The target is a bacterial divalent cation tolerance protein, with this sequence: MNYIVIYITTPSLEKGQEIADILVKEKLAACVNVIPNISSTYFWQGNIEKDDESLLIIKTRKDKFENLEKRVKEVHPYSVPEIIALPIIAGSNDYLKWIDESLDRD

The starting design is a 91-residue minibinder: RSIEEEVAELARELNREYEKGETPALLMRQFFVRKVYRIAKKHGIKDVDVTEAEPPLEVGDGFAAYVHDGNLYAVFVDDGKVMATIRVPLN

Predicted complex (target, then binder):
Amino acid sequence: MNYIVIYITTPSLEKGQEIADILVKEKLAACVNVIPNISSTYFWQGNIEKDDESLLIIKTRKDKFENLEKRVKEVHPYSVPEIIALPIIAGSNDYLKWIDESLDRD
Amino acid sequence: RSIEEEVAELARELNREYEKGETPALLMRQFFVRKVYRIAKKHGIKDVDVTEAEPPLEVGDGFAAYVHDGNLYAVFVDDGKVMATIRVPLN
């Protein structure tokens, strides 16, 4: 099974929606869910930092990852954007078929 | 406190860190961009644009913030290279 979920954080809902539109339009993703507000906590220069960000949950095939990453790096405002993939170990056959149809459309 | 004042203070804080020379420029750029987005959101501004294009006013190495033609610009330059030109439209 070569389907994956990709997580990408973005600094705003608007940027997340922009990236989601690009990925679906260019057939790099079948579907993108945008969670408009997440709390991000991280370490910076001796301090705990907090930001409000958005989260993209992307459904696609593994063979799209390299081109998807390249495209996101072109449009993402961060120097080191969080782009990570998790394998889909199981899914309903109709949904997985829909992923293929979406990515292989004309 | 105005968005201009907050971004200017951010720039001053980052300049103190930049002068130490201990943090890679890409990581400083990352933090700068993240915080300008957070400040803009706090002020209800959704349209933030980030490029590596030349800013409307030339600035030296380090972090700068200024208003030009109705926009707040937050700029990072490292060794003569524009690392970030952040534009925040003001209403």

The target's site combines aromatic strand residues (Tyr42, Trp44), an acidic stretch (Glu49, Asp51, Asp52, Glu53) and a loop from Pro77 to Val80, with Pro11, Ser12 and Glu14 nearby. The binder meets it mainly through its second helix, which holds every replaced position unless noted otherwise. All structures and effects on binding here are computed predictions, not measurements.

## Trial 1

What happens when the binder changes leucine 26 to isoleucine and phenylalanine 31 to methionine?

The design ranks higher than the start and becomes the current lead. Ile26 gives up a backbone hydrogen bond to the target's Ser79 but rests against both Ser79 and Val80. Flexible Met31 keeps the contact with target Trp44 and trades Glu49 for Tyr42. Better nonpolar packing may explain the gain, though neither replacement is tested alone.

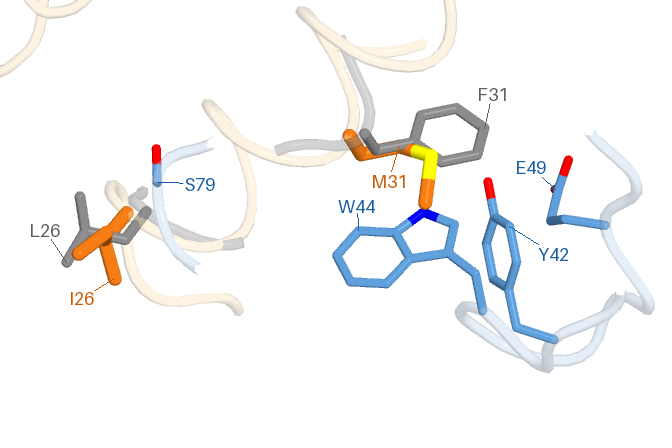
Leucine 26 to isoleucine and phenylalanine 31 to methionine, with old side chains gray, new ones orange, and target Tyr42, Trp44, Glu49 and Ser79 blue. Each close-up shows one of several predicted models, with close polar atoms joined by dashes; the text follows the consensus of the predictions, so the two can differ.

## Trial 2

How does the lead respond to glutamate 13 to arginine in the first helix, glutamine 30 to asparagine, and lysine 46 to arginine in a loop?

It ranks lower. Arg13 and Arg46 form salt bridges with the target's Glu49 and Glu14, respectively, and Asn30 preserves the hydrogen bonds to the target loop. However, binder Arg38 loses Glu49, and both it and Arg34 lose hydrogen bonds to target Tyr42. Arg13 may be competing for an acid already in use.

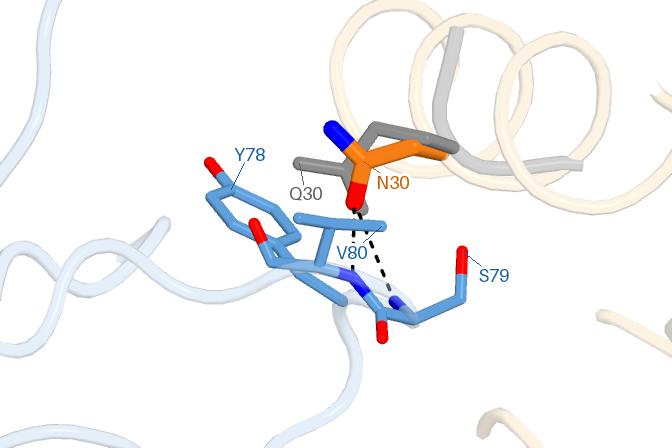
Glutamine 30 to asparagine, beside target Tyr78, Ser79 and Val80.

## Trial 3

What comes of arginine 29 to histidine, arginine 38 to lysine and lysine 41 to valine?

The result ranks far lower. His29 holds the target's Ser79 but loses the Pro77 backbone. Lys38 keeps a salt bridge to target Asp51 while exchanging Tyr42 and Glu49 for the Lys50 backbone. Valine's side chain cannot reproduce lysine's hydrogen bonds to the target backbone at Pro11 and Asp52. The combined loss of polar contacts is a likely cause.

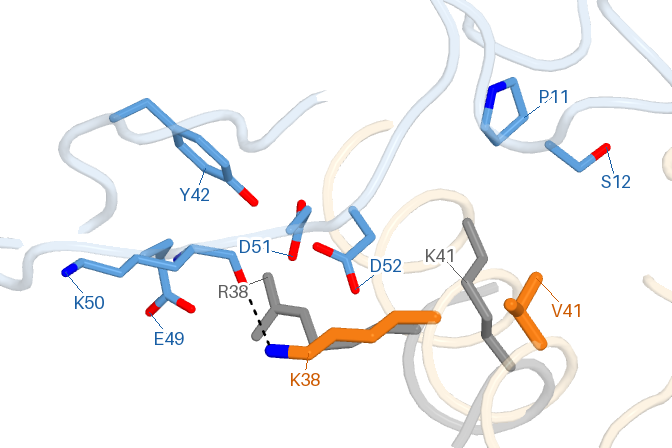
Arginine 38 to lysine and lysine 41 to valine, near target Pro11, Tyr42 and Glu49 through Asp52.

## Trial 4

Where do valine 33 to isoleucine, tyrosine 37 to valine and lysine 41 to isoleucine leave the design?

They leave it ranked far lower. Val33 sat against the target's Pro77 and Tyr78, whereas the larger Ile33 only grazes that loop. Val37 and Ile41 still touch target Pro11, but the hydrogen bonds from binder positions 29 and 41 vanish. Three branched side chains may seat the helix differently.

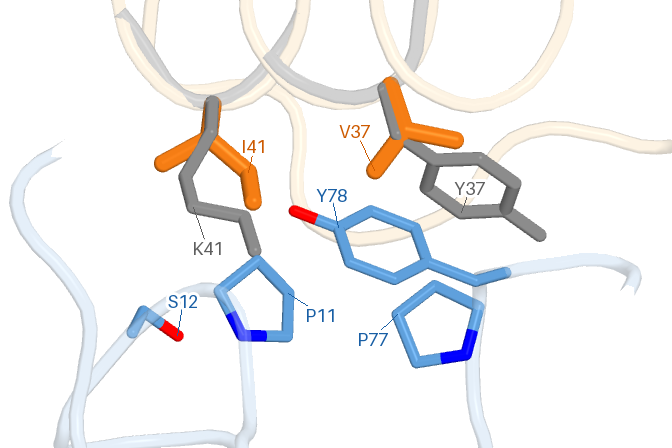
Tyrosine 37 to valine and lysine 41 to isoleucine, with the old binder overlaid on the new pose, near target Pro11, Pro77 and Tyr78.

## Trial 5

What follows from arginine 29 to lysine with arginine 38 to isoleucine?

This pair ranks far lower than the current lead. Lys29 keeps the charge but loses the hydrogen bonds to the target's Pro77 and Ser79. Ile38 sets a hydrocarbon against target Asp51, where arginine offered a complementary charge. Either loss could contribute.

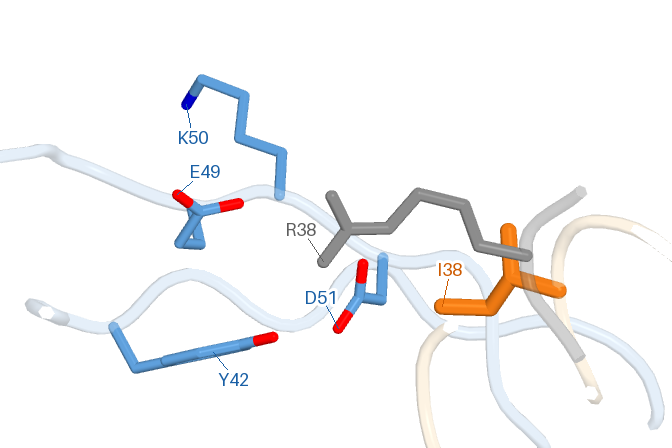
Arginine 38 to isoleucine, facing target Tyr42, Glu49 and Asp51.

## Trial 6

How do isoleucine 26 to valine, arginine 38 to glutamate and, in the loop, lysine 46 to serine fare?

Together they rank lower. Glu38 brings negative charge close to the target's Asp51 and Asp52, probably turning attraction into repulsion. The smaller Val26 scarcely reaches target Ser79 and Val80, while Ser46 maintains contact with Glu14.

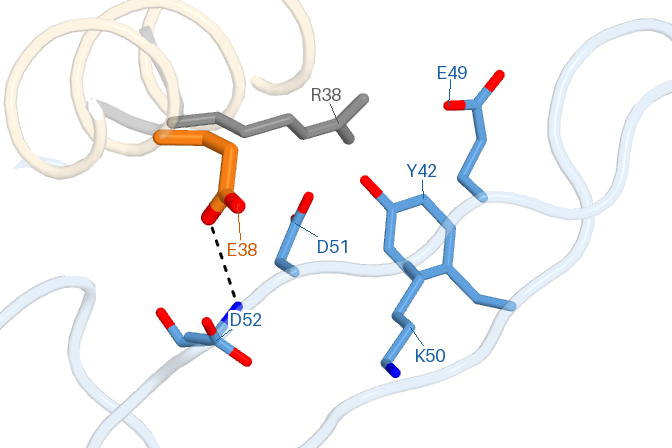
Arginine 38 to glutamate, near target Glu49, Asp51 and Asp52.

## Trial 7

What if arginine 29 to lysine is paired with valine 33 to leucine?

The design ranks far lower. Lys29 again lacks arginine's hydrogen bonds, and Leu33 touches the target's Tyr78 but not Pro77. Farther away, binder Thr23 and Leu27 lose target Trp44, suggesting that a poor fit at the loop can disturb the wider interface.

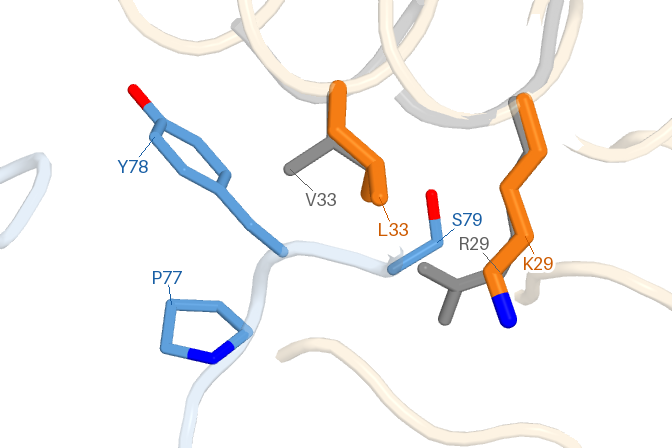
Arginine 29 to lysine and valine 33 to leucine, beside target Pro77, Tyr78 and Ser79.

## Trial 8

What is the effect of glutamine 30 to tyrosine and arginine 34 to proline?

The variant ranks far lower, and its placement is too uncertain for contacts to be read. In the lead, Gln30 bonds to the target loop's backbone and Arg34 pairs with target Asp51 and Glu53. Proline removes that charge and tends to break helices, while tyrosine may crowd the loop.

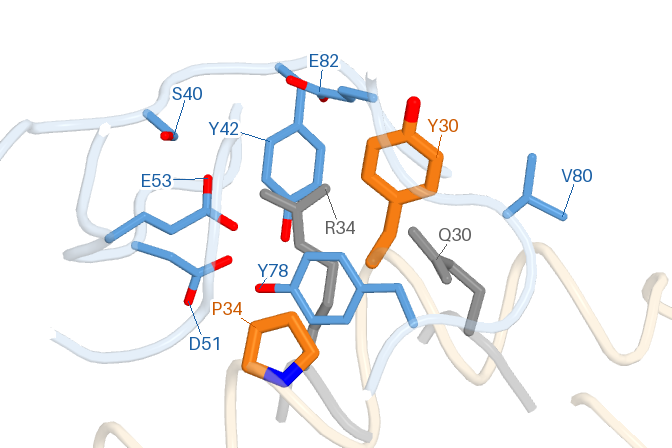
Glutamine 30 to tyrosine and arginine 34 to proline, with target Tyr42, Asp51, Glu53, Tyr78 and Val80.

## Trial 9

How does arginine 29 to glutamine do alongside lysine 46 to arginine in the loop?

It ranks higher, and both replacements join the current lead. Gln29 retains the hydrogen bonds to the target's Pro77 backbone and Ser79 and adds one to the Ser79 backbone, which binder Gln30 releases. An amide can both donate and accept hydrogen bonds, which suits exposed backbone. Arg46 gains a salt bridge to target Glu14, so the credit may be shared.

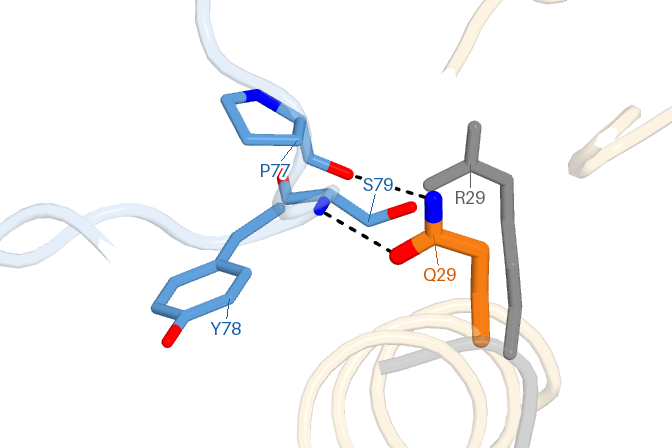
Arginine 29 to glutamine, against target Pro77, Tyr78 and Ser79.

## Trial 10

What results from glutamate 17 to tyrosine in the first helix, methionine 31 to tyrosine and arginine 38 to lysine?

The design ranks about level with the lead, which stays. Tyr17 touches the target's Gln45 without glutamate's hydrogen bond, and Tyr31 adds contact with target Glu49. Lys38 exchanges target Tyr42 and Glu49 for the Lys50 backbone. Gains and losses appear to cancel.

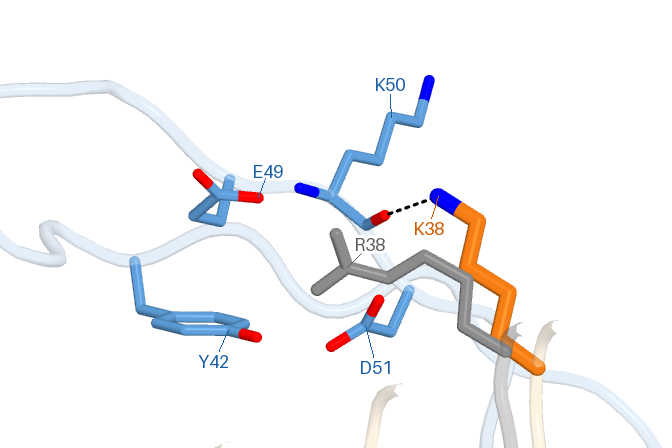
Arginine 38 to lysine, near target Tyr42, Glu49, Lys50 and Asp51.

## Trial 11

And what of methionine 31 to tyrosine and arginine 38 to lysine by themselves?

The ranking is again essentially unchanged, so the replacement at 17 seems to matter little. Tyr31 lies against the target's Tyr42 and Trp44 and hydrogen bonds to Glu49. Lys38 bonds only to the target's Lys50 backbone, but binder Lys35 takes up a salt bridge with Asp51, perhaps compensating. The lead stays.

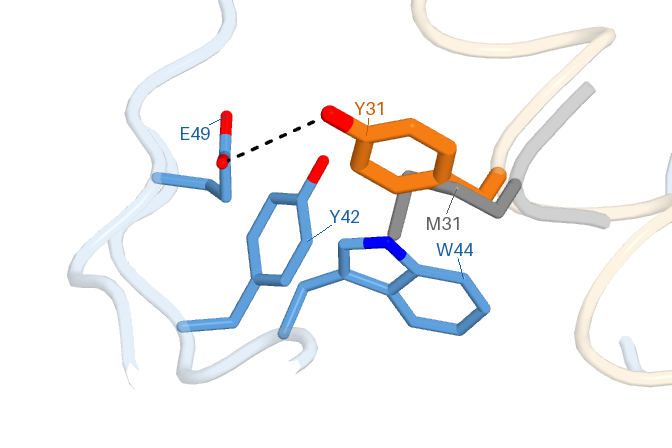
Methionine 31 to tyrosine, among target Tyr42, Trp44 and Glu49.

## Trial 12

What happens when glutamine 30 to asparagine accompanies methionine 31 to tyrosine and arginine 38 to lysine?

This design ranks higher, and all three replacements enter the current lead. Asn30 bonds to the target backbone at both Ser79 and Val80, where Gln30 bonded only to Val80. Tyr31 and Lys38 keep their partners from trial 11, which differs only at position 30, so the shorter amide appears to make the difference. Its presence in the lower-ranked trial 2 shows that accompanying replacements matter too.

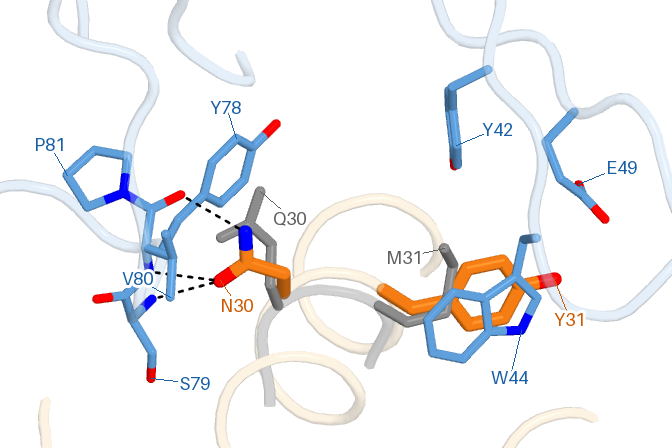
Glutamine 30 to asparagine and methionine 31 to tyrosine, with target Tyr42, Trp44, Ser79 and Val80.

## Trial 13

How does the lead take glutamine 29 to asparagine and arginine 34 to serine?

It ranks far lower. Asn29 keeps a hydrogen bond to the target's Ser79 but apparently cannot reach the loop's backbone. Ser34 hydrogen bonds to target Asp51, yet gives up the salt bridges to Asp51 and Glu53 and the contact with Tyr42. Lost reach and charge plausibly explain the drop.

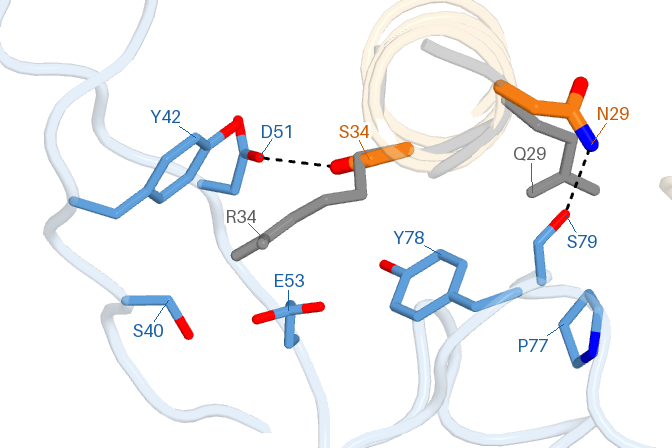
Glutamine 29 to asparagine and arginine 34 to serine, near target Asp51, Glu53, Pro77 and Ser79.

## Trial 14

What do isoleucine 26 to arginine and glutamine 29 to arginine do?

They make the design rank far lower. Arg26 only brushes the target's Ser79 and Val80, a surface that seems to suit a compact nonpolar residue. Arg29 restores its original contacts, giving up glutamine's bond to the Ser79 backbone. These modest contact changes do not fully explain so large a drop.

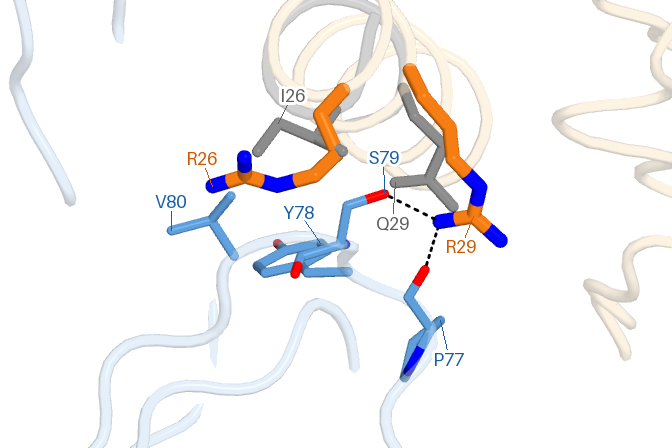
Isoleucine 26 to arginine and glutamine 29 to arginine, along target Pro77 through Val80.

## Trial 15

Where does a design with asparagine 30 to isoleucine and arginine 34 to leucine rank?

Far lower than the current lead. Ile30 still touches the target's Tyr78 and Val80, but its side chain cannot bond to the backbone. Leu34 lies against target Asp51 and Glu53 without balancing their charge. Covering polar groups without offering them partners is probably costly.

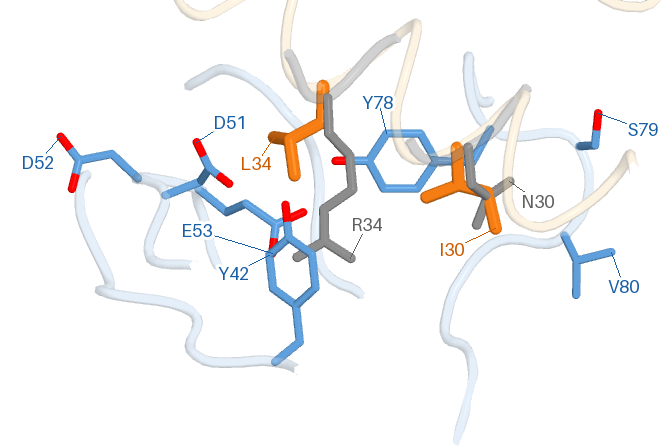
Asparagine 30 to isoleucine and arginine 34 to leucine, facing target Asp51, Glu53, Tyr78 and Val80.

## Trial 16

What follows from tyrosine 37 to lysine and, in the loop, arginine 46 to tyrosine?

The variant ranks far lower and has no reliable predicted placement. In the lead, Tyr37 covers the target's Pro11, Ser12 and Pro77, and Arg46 touches Glu14. Losing a ring against the prolines or a positive charge near the acid could matter, but there are no trustworthy new contacts to check.

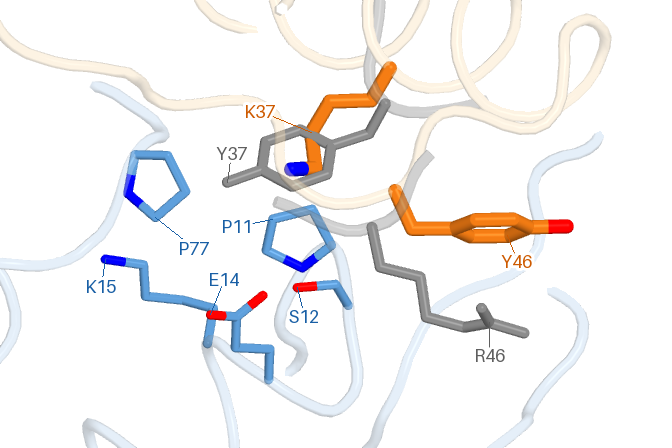
Tyrosine 37 to lysine and arginine 46 to tyrosine, with target Pro11, Ser12, Glu14 and Pro77.

## What the target favors

The best design comes from trial 12 and ranks far higher than the start: RSIEEEVAELARELNREYEKGETPAILMQNYFVRKVYKIAKKHGIRDVDVTEAEPPLEVGDGFAAYVHDGNLYAVFVDDGKVMATIRVPLN

It carries the replacements Ile26, Gln29, Asn30, Tyr31, Lys38 and Arg46.

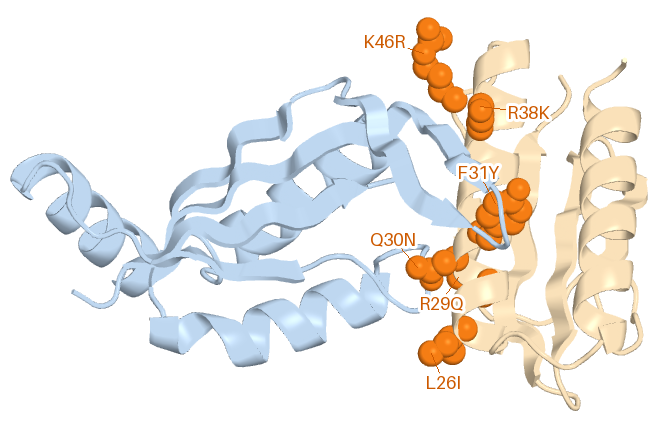
The final complex, with the target pale blue, the binder pale orange and side chains that differ from the start as orange spheres.

The predictions favor a helix that matches each patch of the site, though most evidence comes from combined replacements. At the target's Pro77 to Val80 loop, they favor amides of suitable length, glutamine at binder position 29 and asparagine at 30, flanked by nonpolar Ile26 and Val33. Against target Tyr42 and Trp44, either methionine or tyrosine serves at 31.

Facing the acidic stretch, they favor positive binder residues: Arg34, Lys35, arginine or lysine at 38, and Lys41. Binder Tyr37 covers the target's prolines, with Arg46 beside Glu14. Every design that replaces Val33, Arg34, Tyr37 or Lys41 ranks far lower, so these are best kept. For predicted binding, avoid negative charge near the acids, proline within the helix, and nonpolar or shortened side chains that give up hydrogen bonds or salt bridges.